# Shaping a minibinder against an anti-sigma factor antagonist

We start with a helical minibinder of 77 residues, set against an anti-sigma factor antagonist. Its first two helices and the loop between them rest on a largely helical face of the target.

Target sequence: MTQGQLKIDDETTPEATILRITGEVDLATVDTLVAAVEGAVPKQGNLILDLTGVEFMDSAGVAAVNRCRRLATAAETRMSLRCRAGGPVAQLMGWTGLDSLIEIELVDGPAPA

Starting binder: SIKEFLEELRGIVSDNNAPFVLYVIRDEIEELKAGESSPKVDELIDELEKVRQEAVRYGLKAKEIIEKAIEAVEKVQ

Predicted starting complex, target first:
């Protein structure tokens, strides 16, 4: 089992900063995700966490997403998520109820190659 | 406020979400430690650590953990 694999790419436009996240979001990688969000919230525009490339997330990962939400709120930055409909992130957000606190865009179909 | 956040969380979680709630409480403790120190902040940190320890020791369910965390906040304030 692969552990600690997380890749984050950022793209900043006048409208938003997009953090594209691939791999696994778990106890071994959550600090990397949070640090990336901390670096992104001072930038211009809204913050989008694109989680469509996340293949695994556990309870530590969901809590980290919530921490990212709180960081964005404190910085007065609007944050939203993008994740695959029916994927592991969407299932966990629904299971924990966190999808009622965070704006989420569900995307259909397979992740881009 | 921390109390309002915990009340929101209580309204959305199920009892099976204890691991998620425990990580949320841990994150709140770390934020308190990173911020301005005071006797009340230190007391709140200590009380929240006790809630986490009890939750793990006795296998508390998510809503019970949140209720105890809310009580800890109210006790300090």
């Amino acid at each position: 089992m692969t552990q600690g694999q997380l890749k984050i790419d950022d793209e900043t436009t006048p409208e938003a900063t997009i953090l594209r996240i691939t791999g696994e979001v778990d106890l071994a990688t959550v600090d990397t995700l949070v640090a990336a969000v901390e670096g992104a919230v001072p930038k211009q525009g809204n913050l989008i966490l694109d989680l469509t490339g996340v293949e695994f997330m556990d309870s530590a990962g969901v809590a980290a997403v919530n921490r990212c939400r709180r960081l964005a709120t404190a910085a007065e930055t609007r944050m939203s998520l993008r994740c695959r409909a029916g994927g592991p992130v969407a299932q966990l957000m629904g299971w924990t109820g966190l999808d009622s606190l965070i704006e989420i865009e569900l995307v259909d179909g397979p992740a881009p190659a | 406020s921390i109390k309002e956040f915990l009340e929101e969380l209580r309204g959305i979680v199920s009892d099976n979400n204890a691991p998620f709630v425990l990580y949320v409480i841990r994150d709140e403790i770390e934020e308190l430690k990173a911020g301005e120190s005071s006797p009340k902040v230190d007391e709140l940190i200590d009380e929240l650590e006790k809630v986490r320890q009890e939750a793990v020791r006795y296998g508390l369910k998510a809503k019970e953990i949140i209720e105890k965390a809310i009580e800890a906040v109210e006790k300090v304030q």

Every structure you hear about, and every gain, loss or tie, is calculated rather than measured.

On the binder's first helix, Phe5 lies against the target's Asn66 and Arg70, Glu8 against Leu101, and Ile12 against Gly97, Leu98 and Leu101. From the loop, Asn17 meets the target's Thr96. On the second helix, Phe20 covers the target's Val62, Ala63 and Thr96, while Tyr23 reaches Leu27, Ser59 and Ala60. Binder Val24 sits on target Ala63, Asp27 rests on Arg67, and Glu28 forms a salt bridge with Arg70.

Each variant makes its substitutions in the current lead, the best binder so far, and is compared with it.

## The second helix and the loop before it

We begin with Asn16 to Pro, Phe20 to Tyr and Tyr23 to Asp. Predicted binding after these substitutions is weaker. The model cannot place this variant confidently, so we reason from the old contacts. Tyr20 would bring a hydroxyl to a mostly nonpolar patch, and Asp23 would remove the ring lying on the target's Leu27 and Ala60.

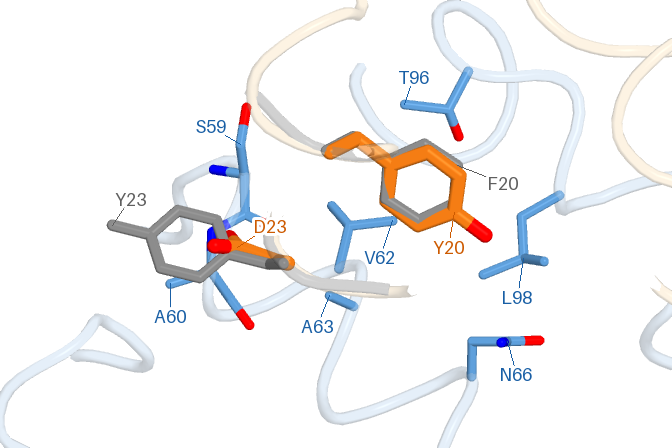
Phe20 to Tyr and Tyr23 to Asp, laid onto the earlier pose near target Ser59, Ala60, Val62 and Ala63, with old side chains gray, new ones orange and target residues blue. In every panel, a dashed line is a polar contact in that particular model; only those that persist from model to model count as bonds in the text.

Introducing Asn16 to Glu, Phe20 to Thr and Asp27 to Tyr decreases the predicted affinity. Again the pose is uncertain. Threonine may be too short to cover the target's Val62 and Ala63, and Tyr27 removes a negative charge beside its Arg67.

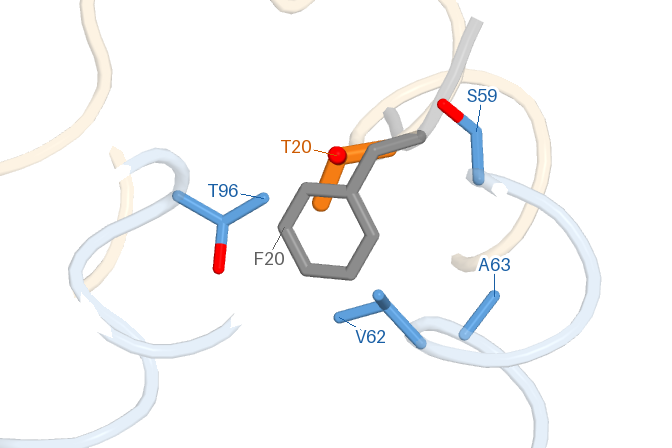
Phe20 to Thr, laid onto the earlier pose beside target Val62, Ala63 and Thr96.

Next come Asn17 to Met, Asp27 to Gln and Glu28 to Asp, and the computed outcome is a less stable complex. No reliable pose emerges. Neutralizing one acid and shortening another could loosen the hold on the target's Arg67 and Arg70.

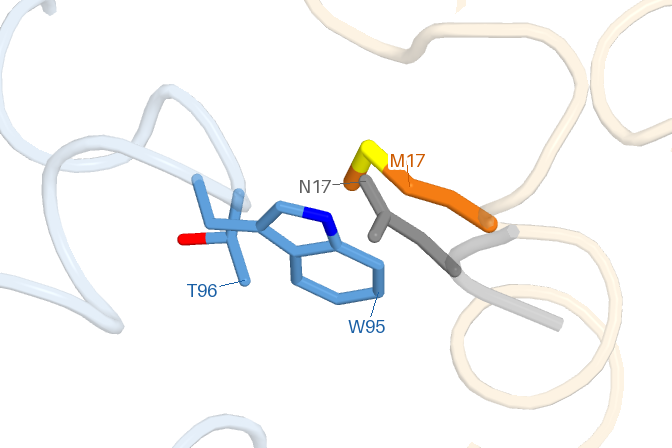
Asn17 to Met beside target Trp95 and Thr96.

## Position 12 and its surroundings

The predicted effect of Ile12 to Val, Asn17 to His and Pro19 to Glu is a reduction in binding. These sites face the target around Gly97, Thr96 and Ser59 respectively, but without a dependable pose the contacts cannot explain the loss.

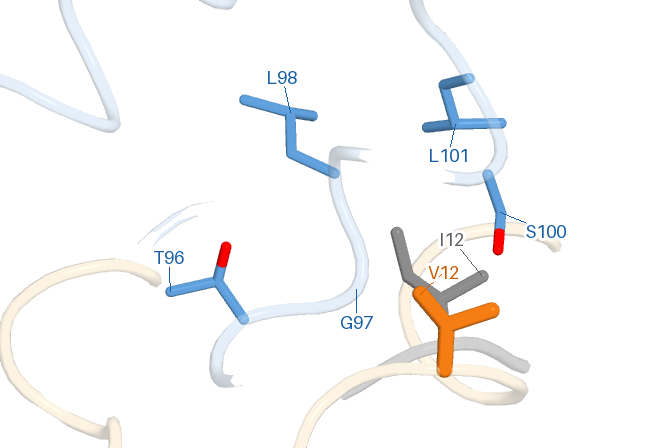
Ile12 to Val among target Gly97, Leu98 and Leu101.

Per the model, combining Ile12 to Val, Pro19 to Glu and Glu67 to Asp greatly enhances recognition of the target. This becomes the current lead. Val12 keeps the target's Gly97 and Leu101 while releasing Leu98, and Glu19 settles against Ser59, which proline only grazed. Binder Phe5 trades the target's Asn66 for Arg69 and Thr73, and binder Glu31 reaches Arg67.

Notice that the previous variant shares two of these substitutions. Since binder Asp67 makes no lasting contact, His17 is the likelier liability there, though we cannot exclude an indirect benefit from Asp67.

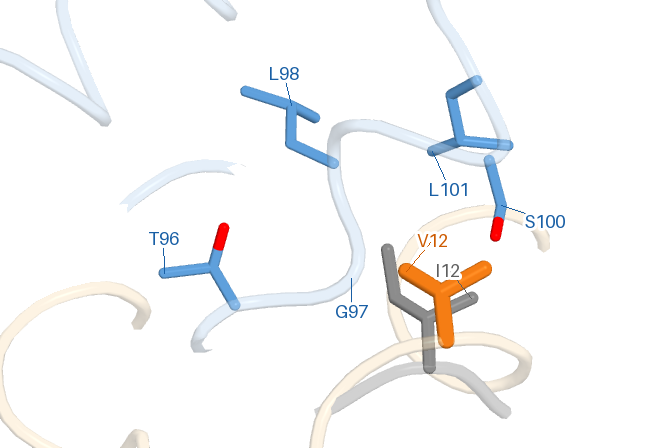
Ile12 to Val beside target Gly97, Leu98 and Leu101.

After Val12 to Leu, Val13 to Leu and Asn17 to Arg, predicted binding is much weaker. The placement is unresolved. All three side chains grow next to the target's 95–97 stretch, which may crowd it, and the asparagine that hydrogen-bonds to the backbone of its Trp95 is gone.

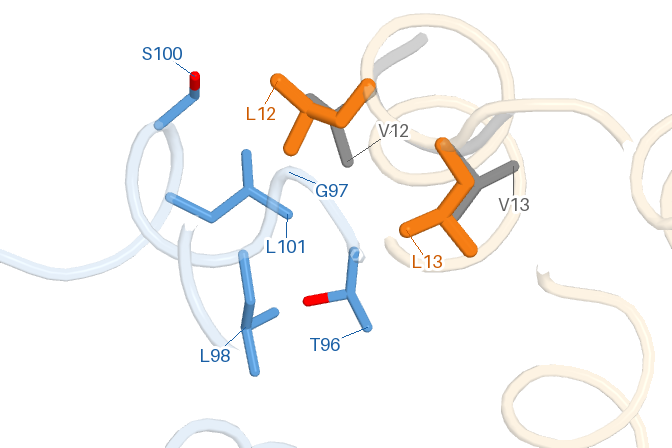
Val12 to Leu and Val13 to Leu, laid onto the earlier pose near target Thr96, Gly97 and Leu101.

## The target's arginines and the loop contacts

Introducing Phe5 to Asp, Asn17 to Met and Glu28 to Tyr increases the predicted affinity, and we carry all three forward. Asp5 replaces aromatic packing with a salt bridge to the target's Arg70, while Tyr28 gives up its own bridge and lies against that arginine. This plausibly suits a side chain offering both a charge and a surface to pack on.

Met17 packs against the target's Trp95 and Thr96, and binder Ser14 now hydrogen-bonds to the Trp95 backbone. Met17 also appeared in a losing variant, so the credit belongs to the combination.

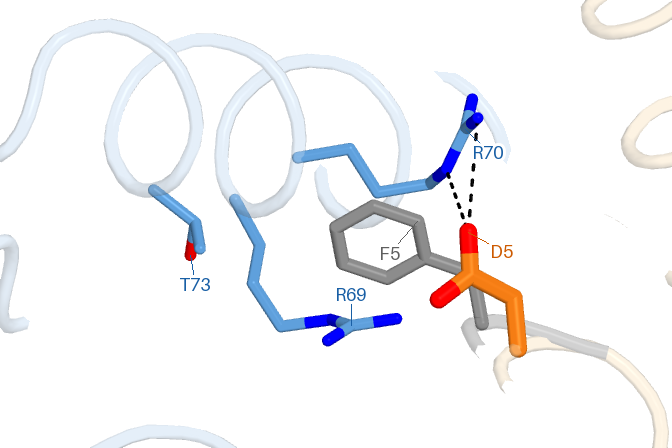
Phe5 to Asp beside target Arg69, Arg70 and Thr73.

Now take Leu9 to Phe, Tyr28 to Phe and Glu31 to Gln. The modelled outcome is a sharply destabilized complex, with no trustworthy pose. Gln31 cannot keep the salt bridge to the target's Arg70, and Phe9 may be too bulky where leucine only brushes Asn66, Leu98 and Leu101.

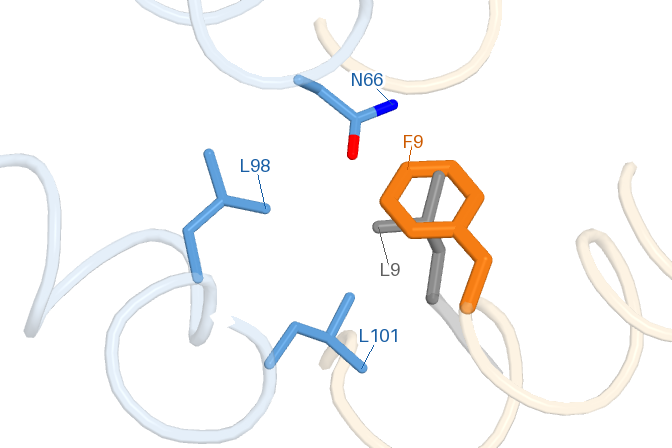
Leu9 to Phe facing target Asn66, Leu98 and Leu101.

Against the current lead, the computed effect of Val12 to Leu, Ser14 to Lys and Ile66 to Val is a large reduction in binding. Leu12 adds contact with the target's Thr96, but Lys14 loses the hydrogen bonds to Trp95. Binder Glu8 also lets go of the target's Arg69 and Leu101, suggesting a disturbed first helix. Binder position 66 has no steady contact either way.

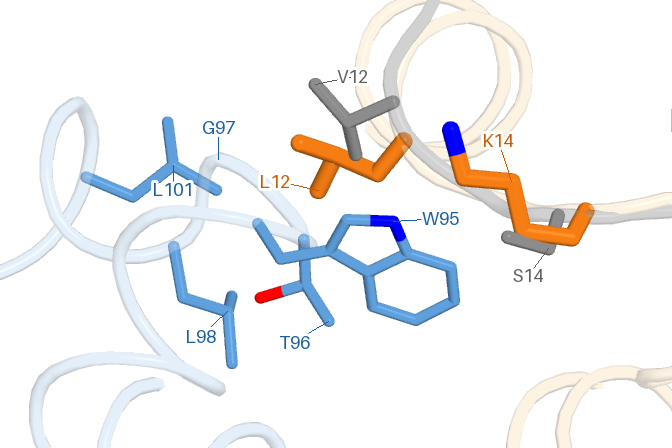
Val12 to Leu and Ser14 to Lys near target Trp95, Thr96 and Gly97, with the old binder laid onto the new pose.

According to the model, Asp5 to Ala, Ser14 to Met and Phe20 to Tyr severely impair recognition. We have no firm pose, but Ala5 forfeits the bridge to the target's Arg70, and Met14 lacks serine's hydrogen-bonding hydroxyl. Tyr20 again accompanies a loss.

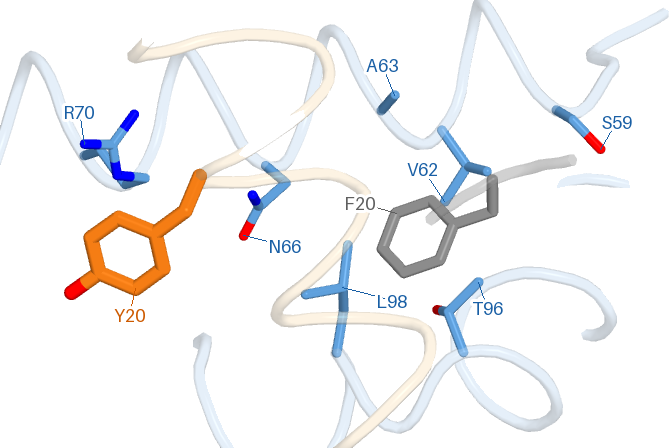
Phe20 to Tyr, laid onto the earlier pose near target Val62, Ala63, Asn66 and Thr96.

## Along the binder's two contact helices

With Met17 to Asn, Asp27 to Tyr and Tyr28 to Leu, binding is expected to be weaker. Tyr27 hydrogen-bonds to the backbone of the target's Ala60 and covers Ala63 and Ala64, but surrenders the salt bridge to Arg67. Leu28 scarcely reaches Arg70. Asn17 regains its bond to the target's Trp95 as Ser14 loses its own. The new contacts apparently do not repay these losses.

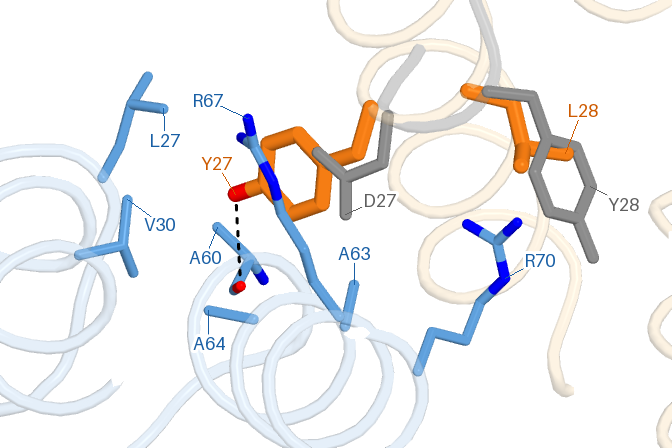
Asp27 to Tyr and Tyr28 to Leu near target Ala60, Ala63, Ala64, Arg67 and Arg70.

Introducing Val12 to Leu, Phe20 to Met and Glu30 to Asp lowers the predicted affinity steeply. The pose is indeterminate. The shorter Asp30 may miss the bridge to the target's Arg67, and Leu12 has accompanied a large loss each time, hinting at a poor fit over Gly97.

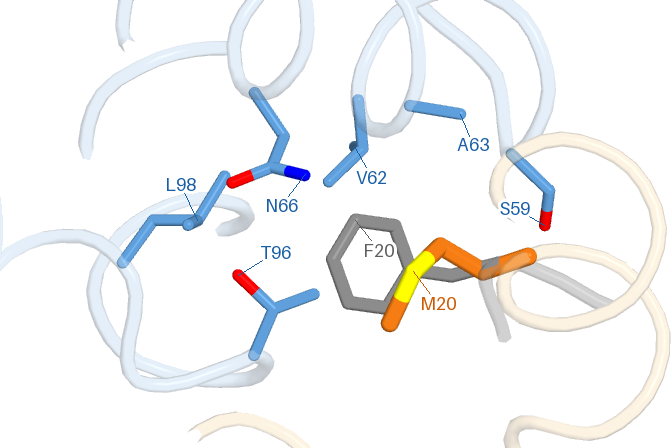
Phe20 to Met beside target Val62, Ala63, Asn66 and Thr96.

For Glu8 to Ser, Leu9 to Ile and Tyr23 to Trp, the calculated outcome is a destabilized complex. Trp23 spreads beyond the target's Ser59 and Ala60 to Leu27 and Ala63, and Ile9 remains marginal. Ser8 keeps the target's Leu101 but loses the salt bridge to Arg69, which may outweigh the larger ring.

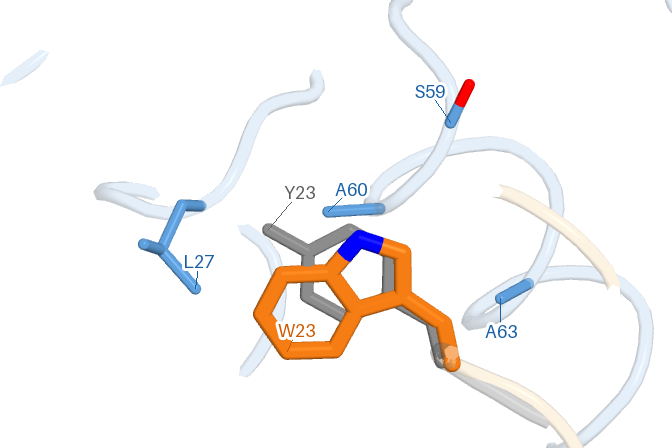
Tyr23 to Trp against target Leu27, Ser59, Ala60 and Ala63.

The predicted effect of Leu9 to Ile, Glu19 to Pro and Val41 to Thr is about neutral, so the current lead stays. Ile9 and Pro19 only skim the target's Asn66 and Ser59, Thr41 makes no steady contact, and binder Phe20 picks up Leu98. This suggests that Glu19 is dispensable here, and that Ile9 was not the main problem in the preceding variant.

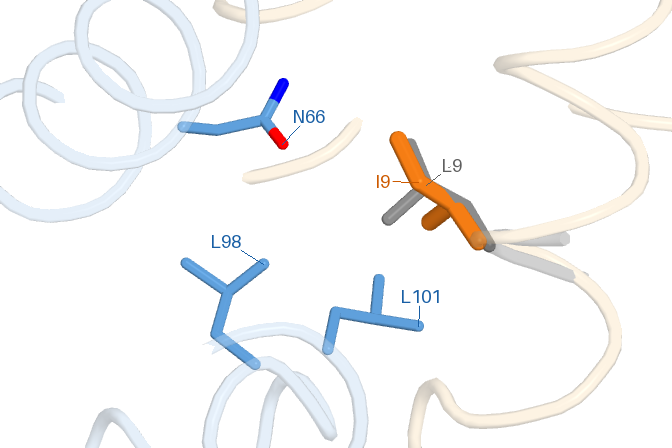
Leu9 to Ile near target Asn66, Leu98 and Leu101.

## The Val62 and Thr96 patch

In the model, Phe20 to Met, Val24 to Ala and Glu31 to Gln greatly impair recognition, and no clear pose is found. Trimming positions 20 and 24 together may leave the target's Ala63 poorly covered, while Gln31 again removes a bridge to Arg70.

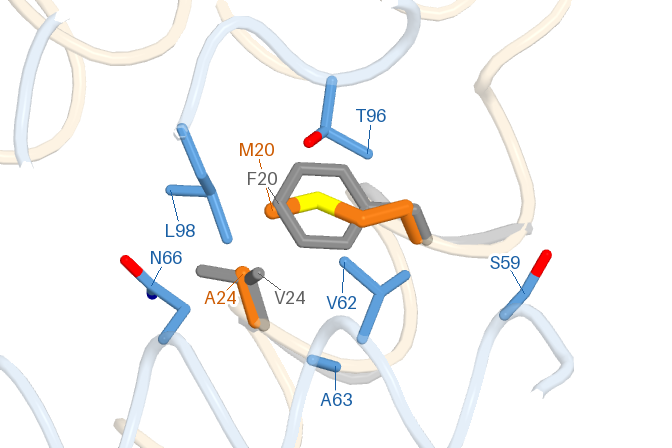
Phe20 to Met and Val24 to Ala, laid onto the earlier pose near target Val62, Ala63 and Asn66.

After Ser14 to Pro, Phe20 to Met and Asp27 to Asn, predicted binding is stronger. This is our new current lead. Pro14 exchanges hydrogen bonds to the target's Trp95 for packing on Thr96, and may stiffen the loop. Met20 retains Val62 and Thr96 on the target, and Asn27 stays against Arg67 without a salt bridge.

Meanwhile, binder Asp5 gains a hydrogen bond to the target's Asn66, Val24 packs on Ala63, and Glu31 on Arg67. The interface seems to resettle as a whole. Met20 was present in two heavy losses, so its value probably depends on the substitutions around it.

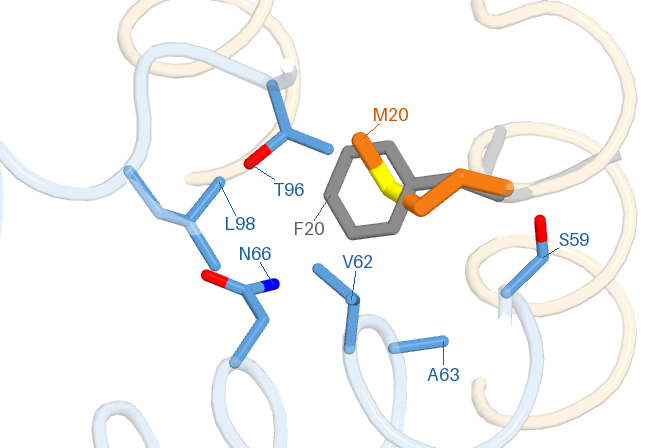
Phe20 to Met among target Val62, Ala63 and Thr96.

## Position 5 on the first helix

Introducing Asp5 to Ser, Pro14 to Lys and Arg26 to Thr greatly decreases the computed affinity. Asp5 hydrogen-bonds to the target's Asn66 and bridges Arg69 and Arg70, whereas serine merely brushes Arg70. That seems the likeliest cost. Lys14 finds the backbone of the target's Gly94, but binder Met17 leaves Trp95, and Thr26 loses a faint contact with target Leu27.

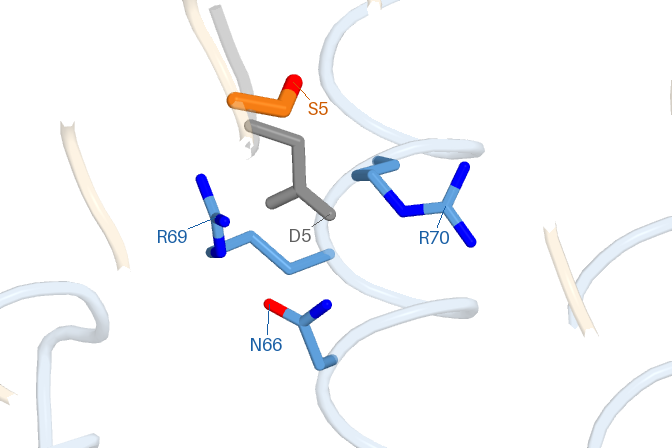
Asp5 to Ser facing target Asn66, Arg69 and Arg70.

With Asp5 to Glu, Val12 to Pro and Val24 to Ile, the predicted outcome is a far less stable complex. The model offers no convincing pose. Proline could distort the first helix where valine meets the target's Gly97, Ser100 and Leu101, and the two longer side chains may fit poorly.

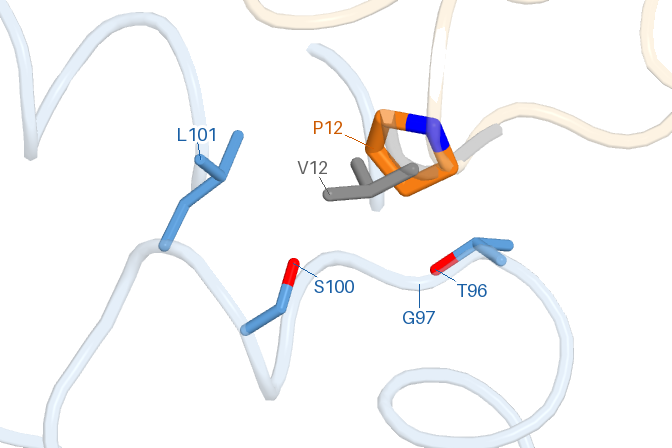
Val12 to Pro beside target Gly97, Ser100 and Leu101.

The modelled effect of Asp5 to Glu, Pro14 to Ser and Glu19 to Pro is a large reduction in binding, also without a secure pose. Ser14 and Pro19 were both tolerated earlier, so suspicion falls on Glu5. It keeps the charge, but its extra carbon may misplace the carboxylate among the target's Asn66, Arg69 and Arg70.

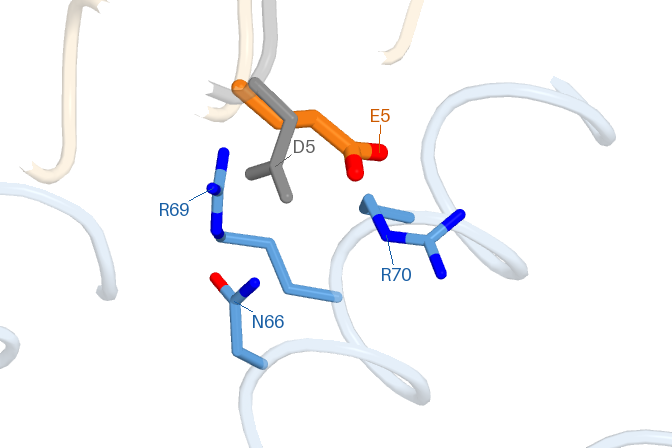
Asp5 to Glu, laid onto the earlier pose beside target Asn66, Arg69 and Arg70.

## The whole interface

The best design overall is the lead that acquired Pro14, Met20 and Asn27. It also carries Asp5, Val12, Met17, Glu19, Tyr28 and Asp67. Its interface is modelled confidently, and it is predicted to bind far better than the start.

Final binder: SIKEDLEELRGVVPDNMAEMVLYVIRNYIEELKAGESSPKVDELIDELEKVRQEAVRYGLKAKEIIDKAIEAVEKVQ

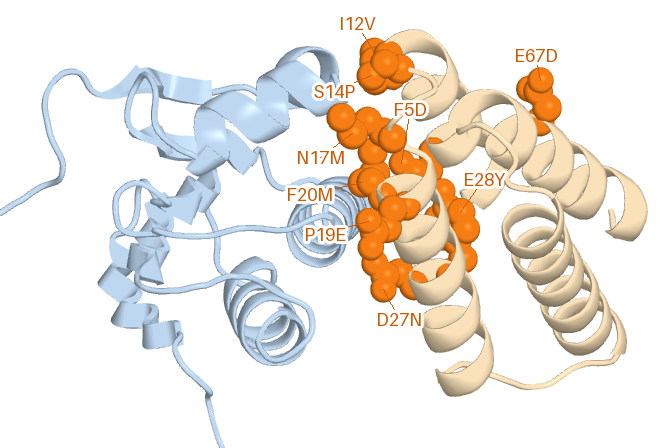
The final complex, with the target pale blue, the binder pale orange and side chains that differ from the start as orange spheres.

So what does this target want? Because the substitutions came in groups, the answer is an inference. The predictions favor acids facing the target's Arg67, Arg69 and Arg70: a short aspartate at binder position 5, and glutamates at 8 and 31. Beside them, Tyr28 and Asn27 supply packing against the arginines.

On the less polar side, they favor a compact valine at binder position 12 over the target's Gly97 and Leu101, with Pro14 and Met17 against the Trp95–Thr96 stretch. Position 20 suits a nonpolar side chain, phenylalanine or, in the right setting, methionine. Tyr23 and Val24 cover the target's Ala60 and Ala63.

The predictions argue against removing those acids or lengthening Asp5, and against leucine or proline at 12, lysine at 14, tyrosine or threonine at 20, and tyrosine at 27.